Substitutions in an antibody Fv directed at a NIPSNAP domain-containing protein

Target, a NIPSNAP domain-containing protein from Paenibacillus solanacearum: MCIVFVEYKIGAEHREAYVSWMRGMQAAHPQMEWYEGTEQPGLFVEIWHGLRGEPYRAMQAARRGEEVRQPEWQGWDAMVPWVPGGKDKIHIWQFEKVK

Starting Fv: VH: EVQLQESGPSLVKPSQTLSLTCSVTGDSVTSHMKSWIRKFPGNKLEYMGYIWKDGDIYYHPSLKSRISITRDTSKNQYYLQLNSVTTEDTATYYCASKLGLVWGAGTTVTVSS VL: DIVLTQSPATLSVTPGDSVSLSCRASQSVKYLLHWYQQKSHESPRLLIKYIAVRESGIPSRFSGSGSGTDFTLSINSVETEDFGMYFCQQSRSNPYTFGGGTKLEIK

A model of the two together, with the target as the first chain:
Amino acid sequence: MCIVFVEYKIGAEHREAYVSWMRGMQAAHPQMEWYEGTEQPGLFVEIWHGLRGEPYRAMQAARRGEEVRQPEWQGWDAMVPWVPGGKDKIHIWQFEKVK
Amino acid sequence: EVQLQESGPSLVKPSQTLSLTCSVTGDSVTSHMKSWIRKFPGNKLEYMGYIWKDGDIYYHPSLKSRISITRDTSKNQYYLQLNSVTTEDTATYYCASKLGLVWGAGTTVTVSS
Amino acid sequence: DIVLTQSPATLSVTPGDSVSLSCRASQSVKYLLHWYQQKSHESPRLLIKYIAVRESGIPSRFSGSGSGTDFTLSINSVETEDFGMYFCQQSRSNPYTFGGGTKLEIK
């Protein structure tokens, strides 16, 4: 049982574009939960359930701007220009459930 | 800046083989997906096939028996070969990269006797 | 093959008008739907990728929306440089396919 945690800020001037885009991405990936900080507007968190192995590596590669063949992971680098500090400020960690 | 330029004949006779070259500058021919796309008279666009950076190739099923896409890393080029052409292959041929972000200028090929 | 049907085939407008161009897919392409512009004697130019993401350098008057099978390209306040052909394209399934295009022309 694992989750992948993704955290980043979205520039205020890009919020409308980001939200519109992410609604489409979330609809295509129902295993992902999407949150915004209640006291930090523009701070977003994604929680991916069960993302491991090759799908996890493909998602990481896509966020960093590498071309990925898998259709479900294409286009995730579209958010990079909206993140202050660029791709290095998209933080991605995988966690295993403690038993 | 990535640039793509097609070269090859503008006239090919029916039953012959159409051979086109795409020269790549500003990027490696192996750095991103490379494709051939054609536009028929009447504005219909068709992906003919694509070669992924790892060398895996996909061909449009209607062309699979007569199409070949190859690349040459030493020349930084990739190629289209279309065998047994007919007048229905008359089109403007484009090379393209980065999933359609970058296109060549296009080259018009007429198949006529 | 996934068939993309664009409507209308031709859209005649005056500069300053706002317009919407439709693309309908024969089966779901999820978010893998893209829009291109092609002007006379030019190569296609990617405008919008993944439904709604404008490519770098594309004016904000262009926007995309939709999901699954029904997609729209909107142009708010058309400018004279916008006239030409518009194509949608899907990358969900091999072979990648284009729509038949919409011609945007001056009224």

Binder residues are marked VH or VL, and unmarked residues belong to the target; numbering is sequential along each chain. All structures and effects were computed, and none was confirmed by experiment.

The site comprised a loop bearing E67 and R69, the stretch from P71 to A78, and a helix bearing W21, M25 and A28. In the starting model, VH CDR-H1 met E67 and VH CDR-H2 met R69, while the three VL CDRs covered the rest. Each step was built on, and compared with, the best design so far, termed the working design.

Step 1. VL Y50F with VL V53G was predicted to be strongly unfavorable for binding. VL F50 still lay against Q74 and G75 but lacked the hydroxyl that had bonded to the G75 backbone. Glycine gave up the nonpolar contacts of VL V53 with W21 and A78. Either loss could have been responsible, and the pair was dropped.

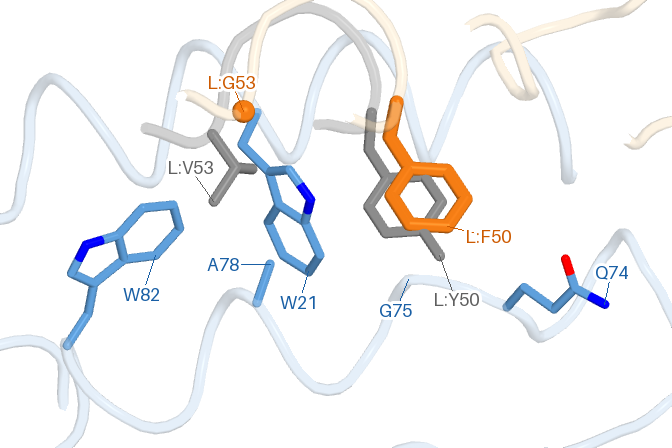
VL Y50F and VL V53G near W21, Q74, G75 and A78, with old side chains in gray, new ones in orange and target residues in blue. Dashes in these pictures mark polar contacts in a single prediction; the text follows the consensus of the predictions, so the two can differ.

Step 2. Carrying VH H32Y and VL Y31L, the binder formed a weaker predicted interaction than the working design. VH Y32 kept the histidine's contact with E67. VL Y31 had rested against M25 and A28 and hydrogen-bonded to the backbone of P71, E72 and Q74, whereas leucine met only G24 and M25. The bond from VL Y50 to G75 also disappeared. The lost bonds were a plausible cause, although the substitutions were not separated, and neither was kept.

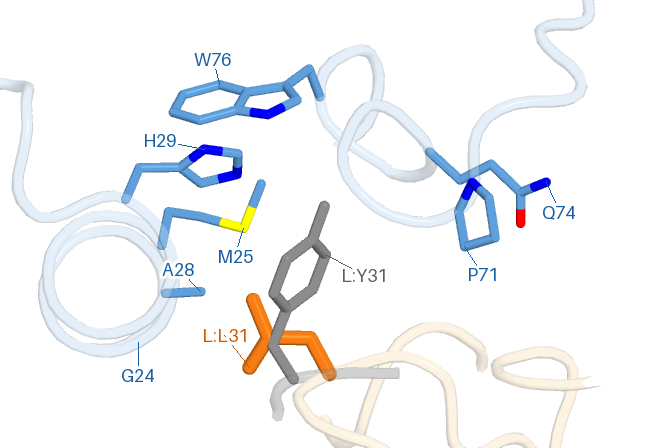
VL Y31L near G24, M25, A28, P71 and Q74.

Step 3. There was reason to expect that VL S91T with VL Y96W made binding neither stronger nor weaker. Threonine preserved the serine's hydrogen bond to Q74. VL Y96 had only grazed Q74, and tryptophan found no stable partner. Apart from a new contact between VH M33 and E67, little changed, and the working design stood.

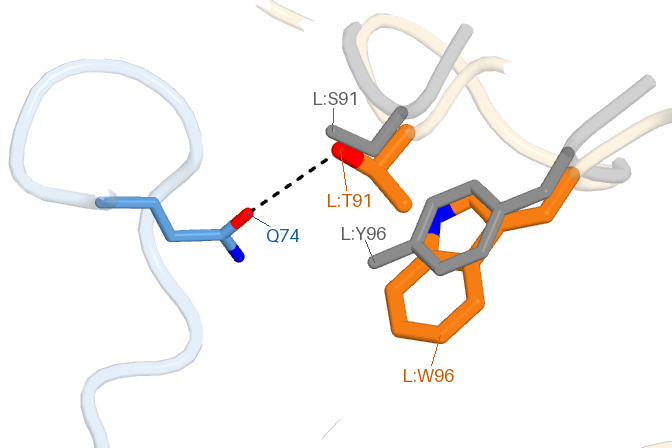
VL S91T and VL Y96W near Q74.

Step 4. For VL Y31S, the predicted verdict on binding was unfavorable. Serine only brushed G24 and M25 and made none of the tyrosine's backbone hydrogen bonds. A hydroxyl alone appeared insufficient: the ring probably both filled the space beside M25 and A28 and held the hydroxyl within reach of the backbone. Tyrosine was retained.

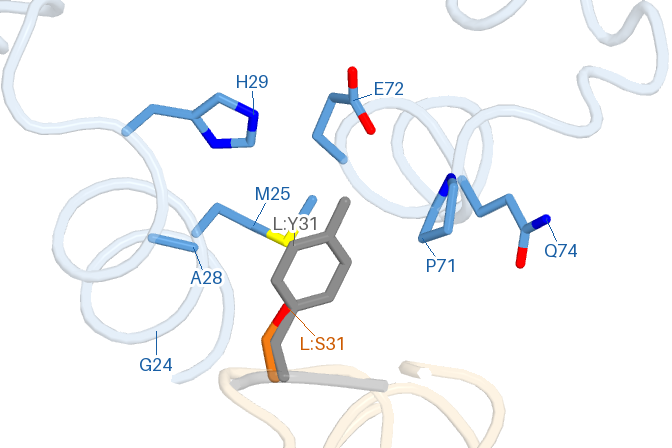
VL Y31S near M25, A28, P71, E72 and Q74.

Step 5. Predicted binding deteriorated after VL Y31I with VL Y50R. Isoleucine made only marginal contact with M25 and Q74. Arginine stayed against G75 and formed a salt bridge with D77, but the backbone bonds of both tyrosines were gone, and VL V53 parted from W21 and A78. The new charge pair apparently could not cover these losses, and both substitutions were discarded.

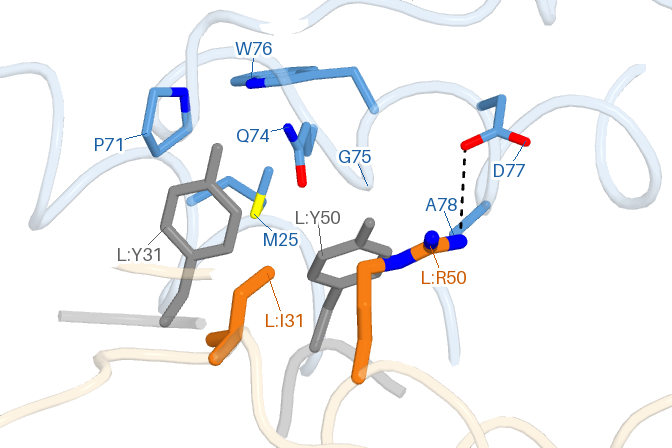
VL Y31I and VL Y50R near M25, Q74, G75 and D77.

Step 6. VH D56V gave a tighter predicted binder than the working design. The aspartate had both lain against R69 and formed a salt bridge with it; valine kept only the packing, and VL V53 lost touch with W21. These contacts did not explain the gain. Possibly, with VH D54 available to pair with R69, a nonpolar group along the arginine was more useful than a second carboxylate, which is costly to strip of water. VH D56V was carried forward.

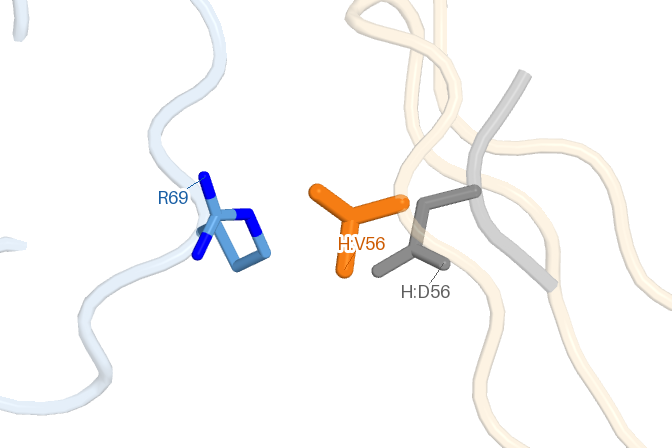
VH D56V near R69.

Step 7. VH W52Q was predicted to be strongly unfavorable for binding. The tryptophan had lain against E67 and R69, offering a broad aromatic face of the kind that suits arginine. With glutamine, the complex could not be modelled reliably, so no new contacts could be assigned. The ring probably helped to seat this loop, and it was retained.

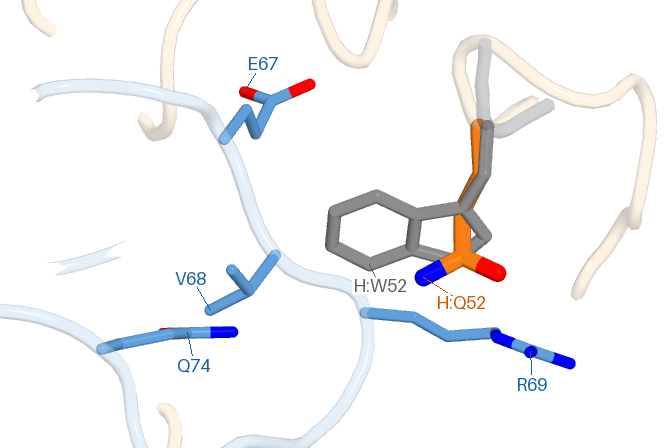
VH W52Q near E67, V68 and R69.

Step 8. With VL L32R and VL S91A, the modelled interaction was much weaker than that of the working design. Leucine had rested on P71; arginine contacted both P71 and E72 and hydrogen-bonded to their backbone. Alanine lost the serine's bond to Q74 and only skimmed P71 and Q74. The contacts did not readily account for so large a decline, though confining a long, charged side chain may have been costly. The pair was dropped.

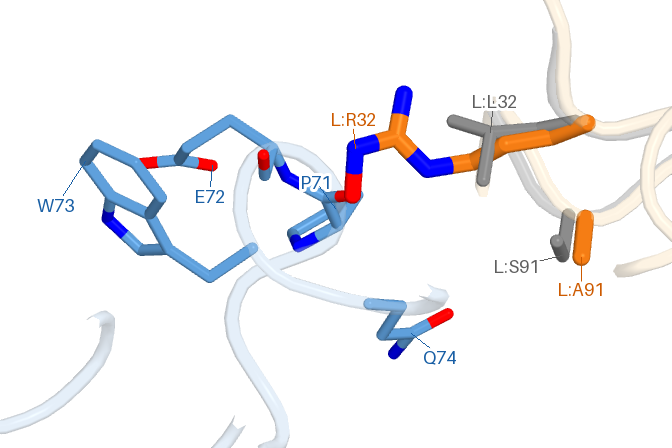
VL L32R and VL S91A near P71, E72 and Q74.

Step 9. VL R92Y was expected to leave binding essentially unchanged. Arginine and tyrosine each made only glancing contact with P71, suggesting that this position lay at the rim, where charge and aromaticity mattered little. Arginine stayed.

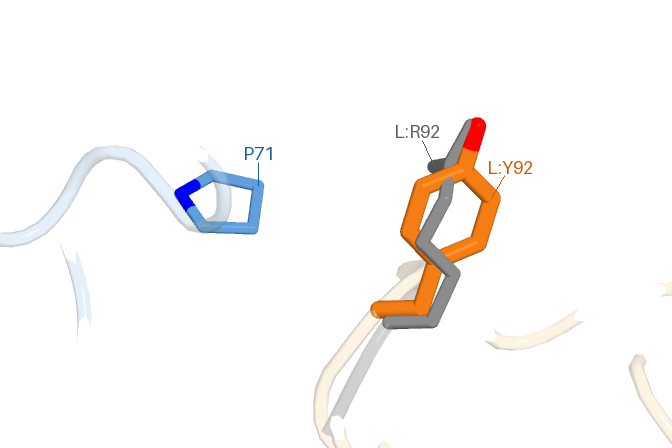
VL R92Y near P71.

Step 10. For VL A52V, the computed verdict on binding was favorable. Alanine had made no lasting contact with the target, whereas valine reached W21, and neighboring VL V53 regained its own contact with that residue. The added methyl groups probably extended a nonpolar patch over the indole ring. VL A52V joined VH D56V in the working design.

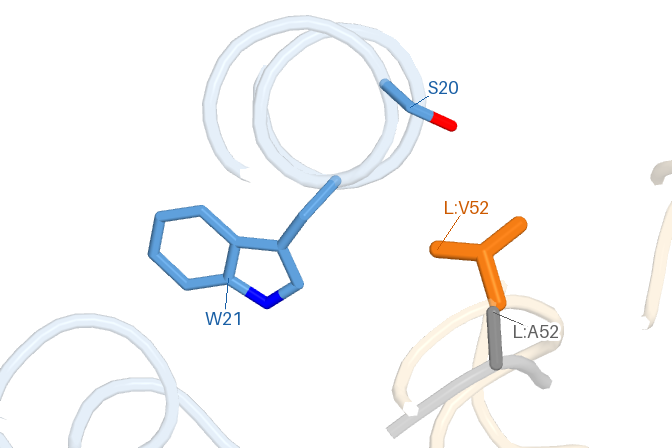
VL A52V near S20 and W21.

Step 11. Modelled binding deteriorated sharply after VL Y50A. The tyrosine's packing against Q74 and G75 and its bond to the G75 backbone were replaced by a faint contact with W21. VL K49 gained a salt bridge with D77, which did not make up the difference. Made alone, this substitution showed that the tyrosine mattered in the model, and it was retained.

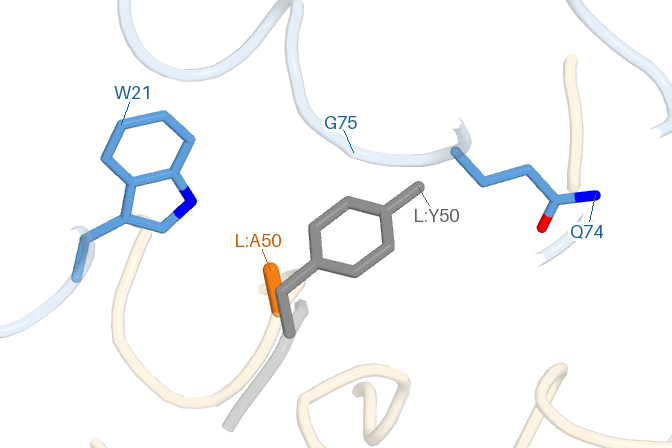
VL Y50A near W21, Q74 and G75.

Step 12. VL Y96S gave a binder predicted to be about as tight as the working design. By this stage VL Y96 was hydrogen-bonded to Q74; serine lost that bond, and the one from VL S91 to Q74 went too. Meanwhile VH W52 gained contact with V68, and VH K53 bonded to the E67 backbone. Either the changes offset one another or the lost bonds contributed little. The substitution was not adopted.

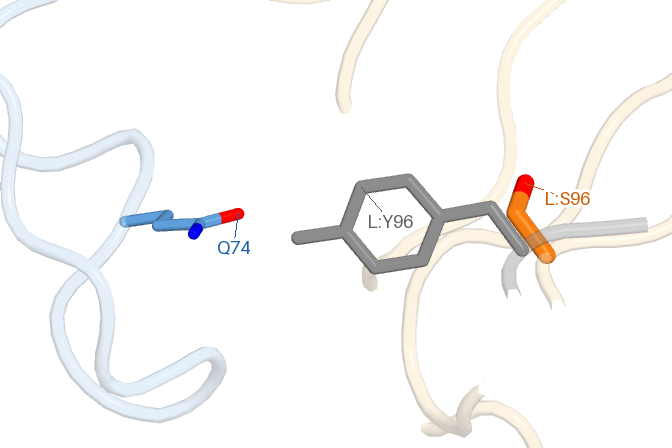
VL Y96S near Q74.

Step 13. VH L99H was predicted to be neutral for binding. Histidine, like leucine, sat at the fringe of E67 and Q74, and VH H32 lost its contact with E67. The added polar ring evidently found no useful partner, and leucine stayed.

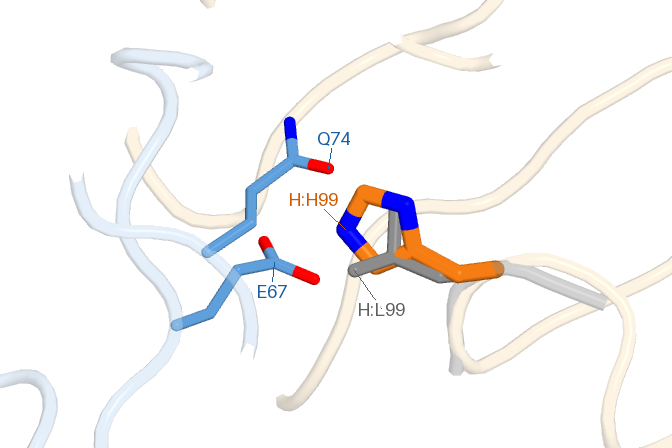
VH L99H near E67 and Q74.

Step 14. Carrying VH M33Q and VL R92W, the binder roughly matched the working design in predicted strength. VH Q33 kept the bond to E67, which came from the binder's backbone and so did not require methionine. Tryptophan lay against P71 and E72, where arginine had only grazed P71, and VL Y31 gained packing against Q74. However, VL S91 and VL Y96 lost their bonds to Q74. These changes may have balanced, and neither substitution was kept.

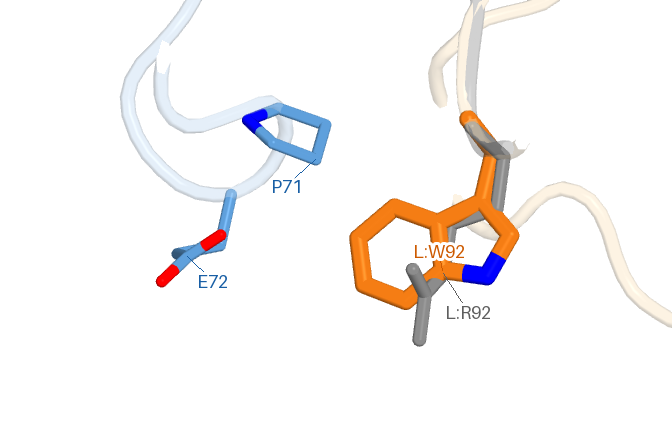
VL R92W near P71 and E72.

Step 15. There was reason to expect that VH W52D made binding weaker. Aspartate formed a salt bridge with R69 but gave up the tryptophan's packing against E67 and R69. VH K53 gained contact with E67, while VH V56 parted from R69 and VL Y96 lost its bond to Q74. Together with step 7, this suggested that aromatic surface served better here than a smaller polar group, even one of complementary charge. Tryptophan was retained.

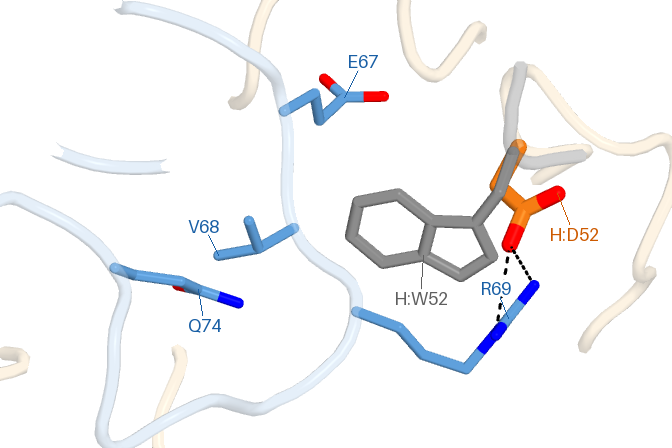
VH W52D near E67, V68 and R69.

Step 16. For VH D54F with VL Y50H, the predicted verdict was strongly unfavorable. The pair removed the aspartate that formed a salt bridge with R69 and the tyrosine that covered Q74 and bonded to G75. No dependable arrangement of the complex emerged, so the new contacts were unknown. The decline could not be apportioned between the substitutions, and both were discarded.

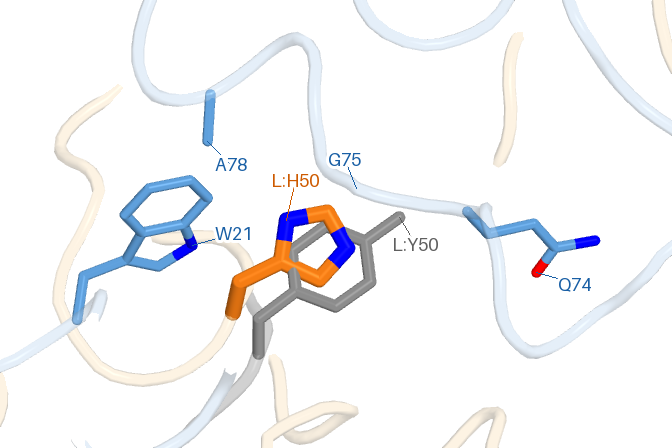
VL Y50H near W21, Q74, G75 and A78.

Step 17. Predicted binding improved after VL L32N with VL S91A. Leucine had lain against P71 and Q74; asparagine kept the P71 contact and added a hydrogen bond to its backbone. Alanine only skimmed P71 and Q74, the bonds to Q74 from VL S91 and VL Y96 were lost, and VL R92 settled against P71. Step 8 had also included VL S91A, so the contrast suggested that a compact amide fitted at VL 32 better than arginine, although the working design had changed in between. Neither substitution was tested alone, and both were carried forward.

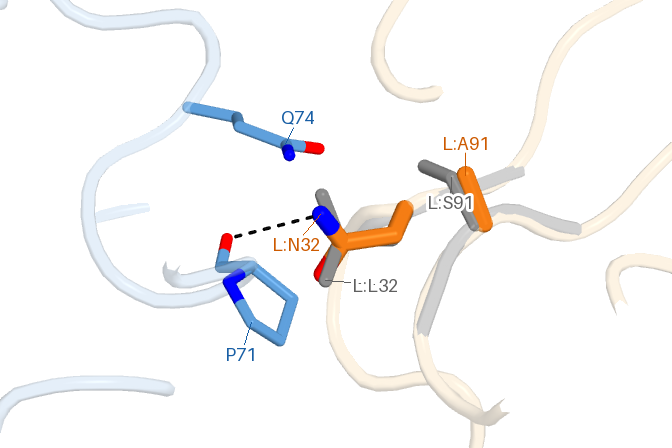
VL L32N and VL S91A near P71 and Q74.

Step 18. VH L99N gave a binder expected to be about as tight as the working design. Leucine now rested against Q74, whereas asparagine only brushed E67 and Q74. As with histidine in step 13, the position appeared tolerant, and leucine stayed.

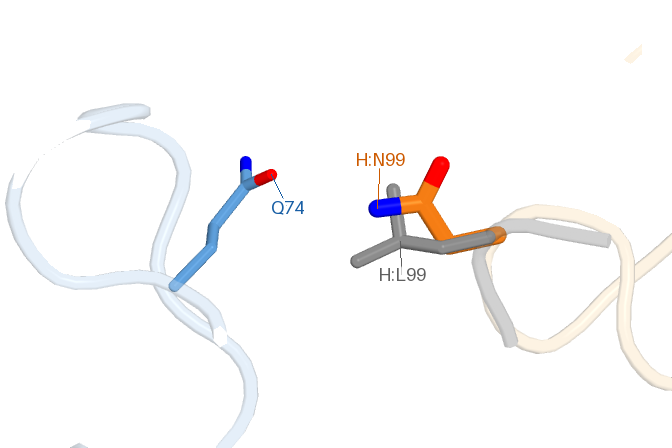
VH L99N near Q74.

The best design overall was that of step 17, carrying VH D56V, VL L32N, VL A52V and VL S91A. Its interface was modelled with confidence, and its predicted binding was far better than that of the starting Fv.

Final Fv: VH: EVQLQESGPSLVKPSQTLSLTCSVTGDSVTSHMKSWIRKFPGNKLEYMGYIWKDGVIYYHPSLKSRISITRDTSKNQYYLQLNSVTTEDTATYYCASKLGLVWGAGTTVTVSS VL: DIVLTQSPATLSVTPGDSVSLSCRASQSVKYNLHWYQQKSHESPRLLIKYIVVRESGIPSRFSGSGSGTDFTLSINSVETEDFGMYFCQQARSNPYTFGGGTKLEIK

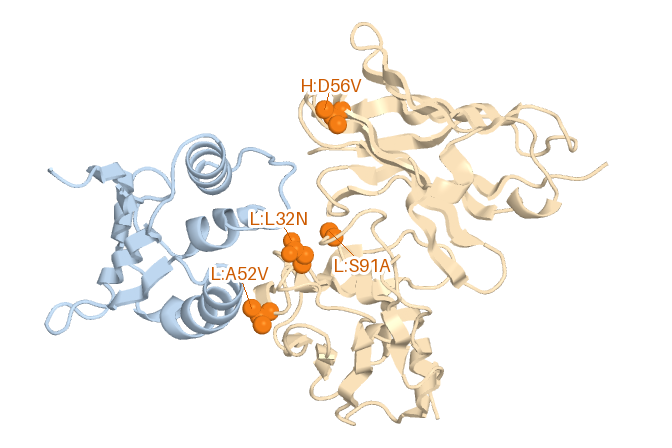
The whole final complex, with the target in pale blue, the binder in pale orange and side chains that differ from the start as orange spheres.

The predictions favored three aromatic anchors: VL Y31, lying against M25 and A28 and bonding to the backbone of P71, E72 and Q74; VL Y50, covering Q74 and bonding to the G75 backbone; and VH W52, spanning E67 and R69. Around these, they favored small branched hydrophobic residues at VH 56, beside R69, and at VL 52, where valine joined VL V53 against W21. Beside P71, they favored asparagine at VL 32 together with alanine at VL 91. VH D54 supplied the remaining salt bridge to R69, though its contribution was never isolated. VH 99, VL 92 and VL 96 tolerated the alternatives tried, and hydrogen bonds from VL 91 and VL 96 to Q74 appeared dispensable. The predictions argued against replacing any of the three anchors, even in exchange for a salt bridge, and against arginine at VL 32 in the one pairing examined.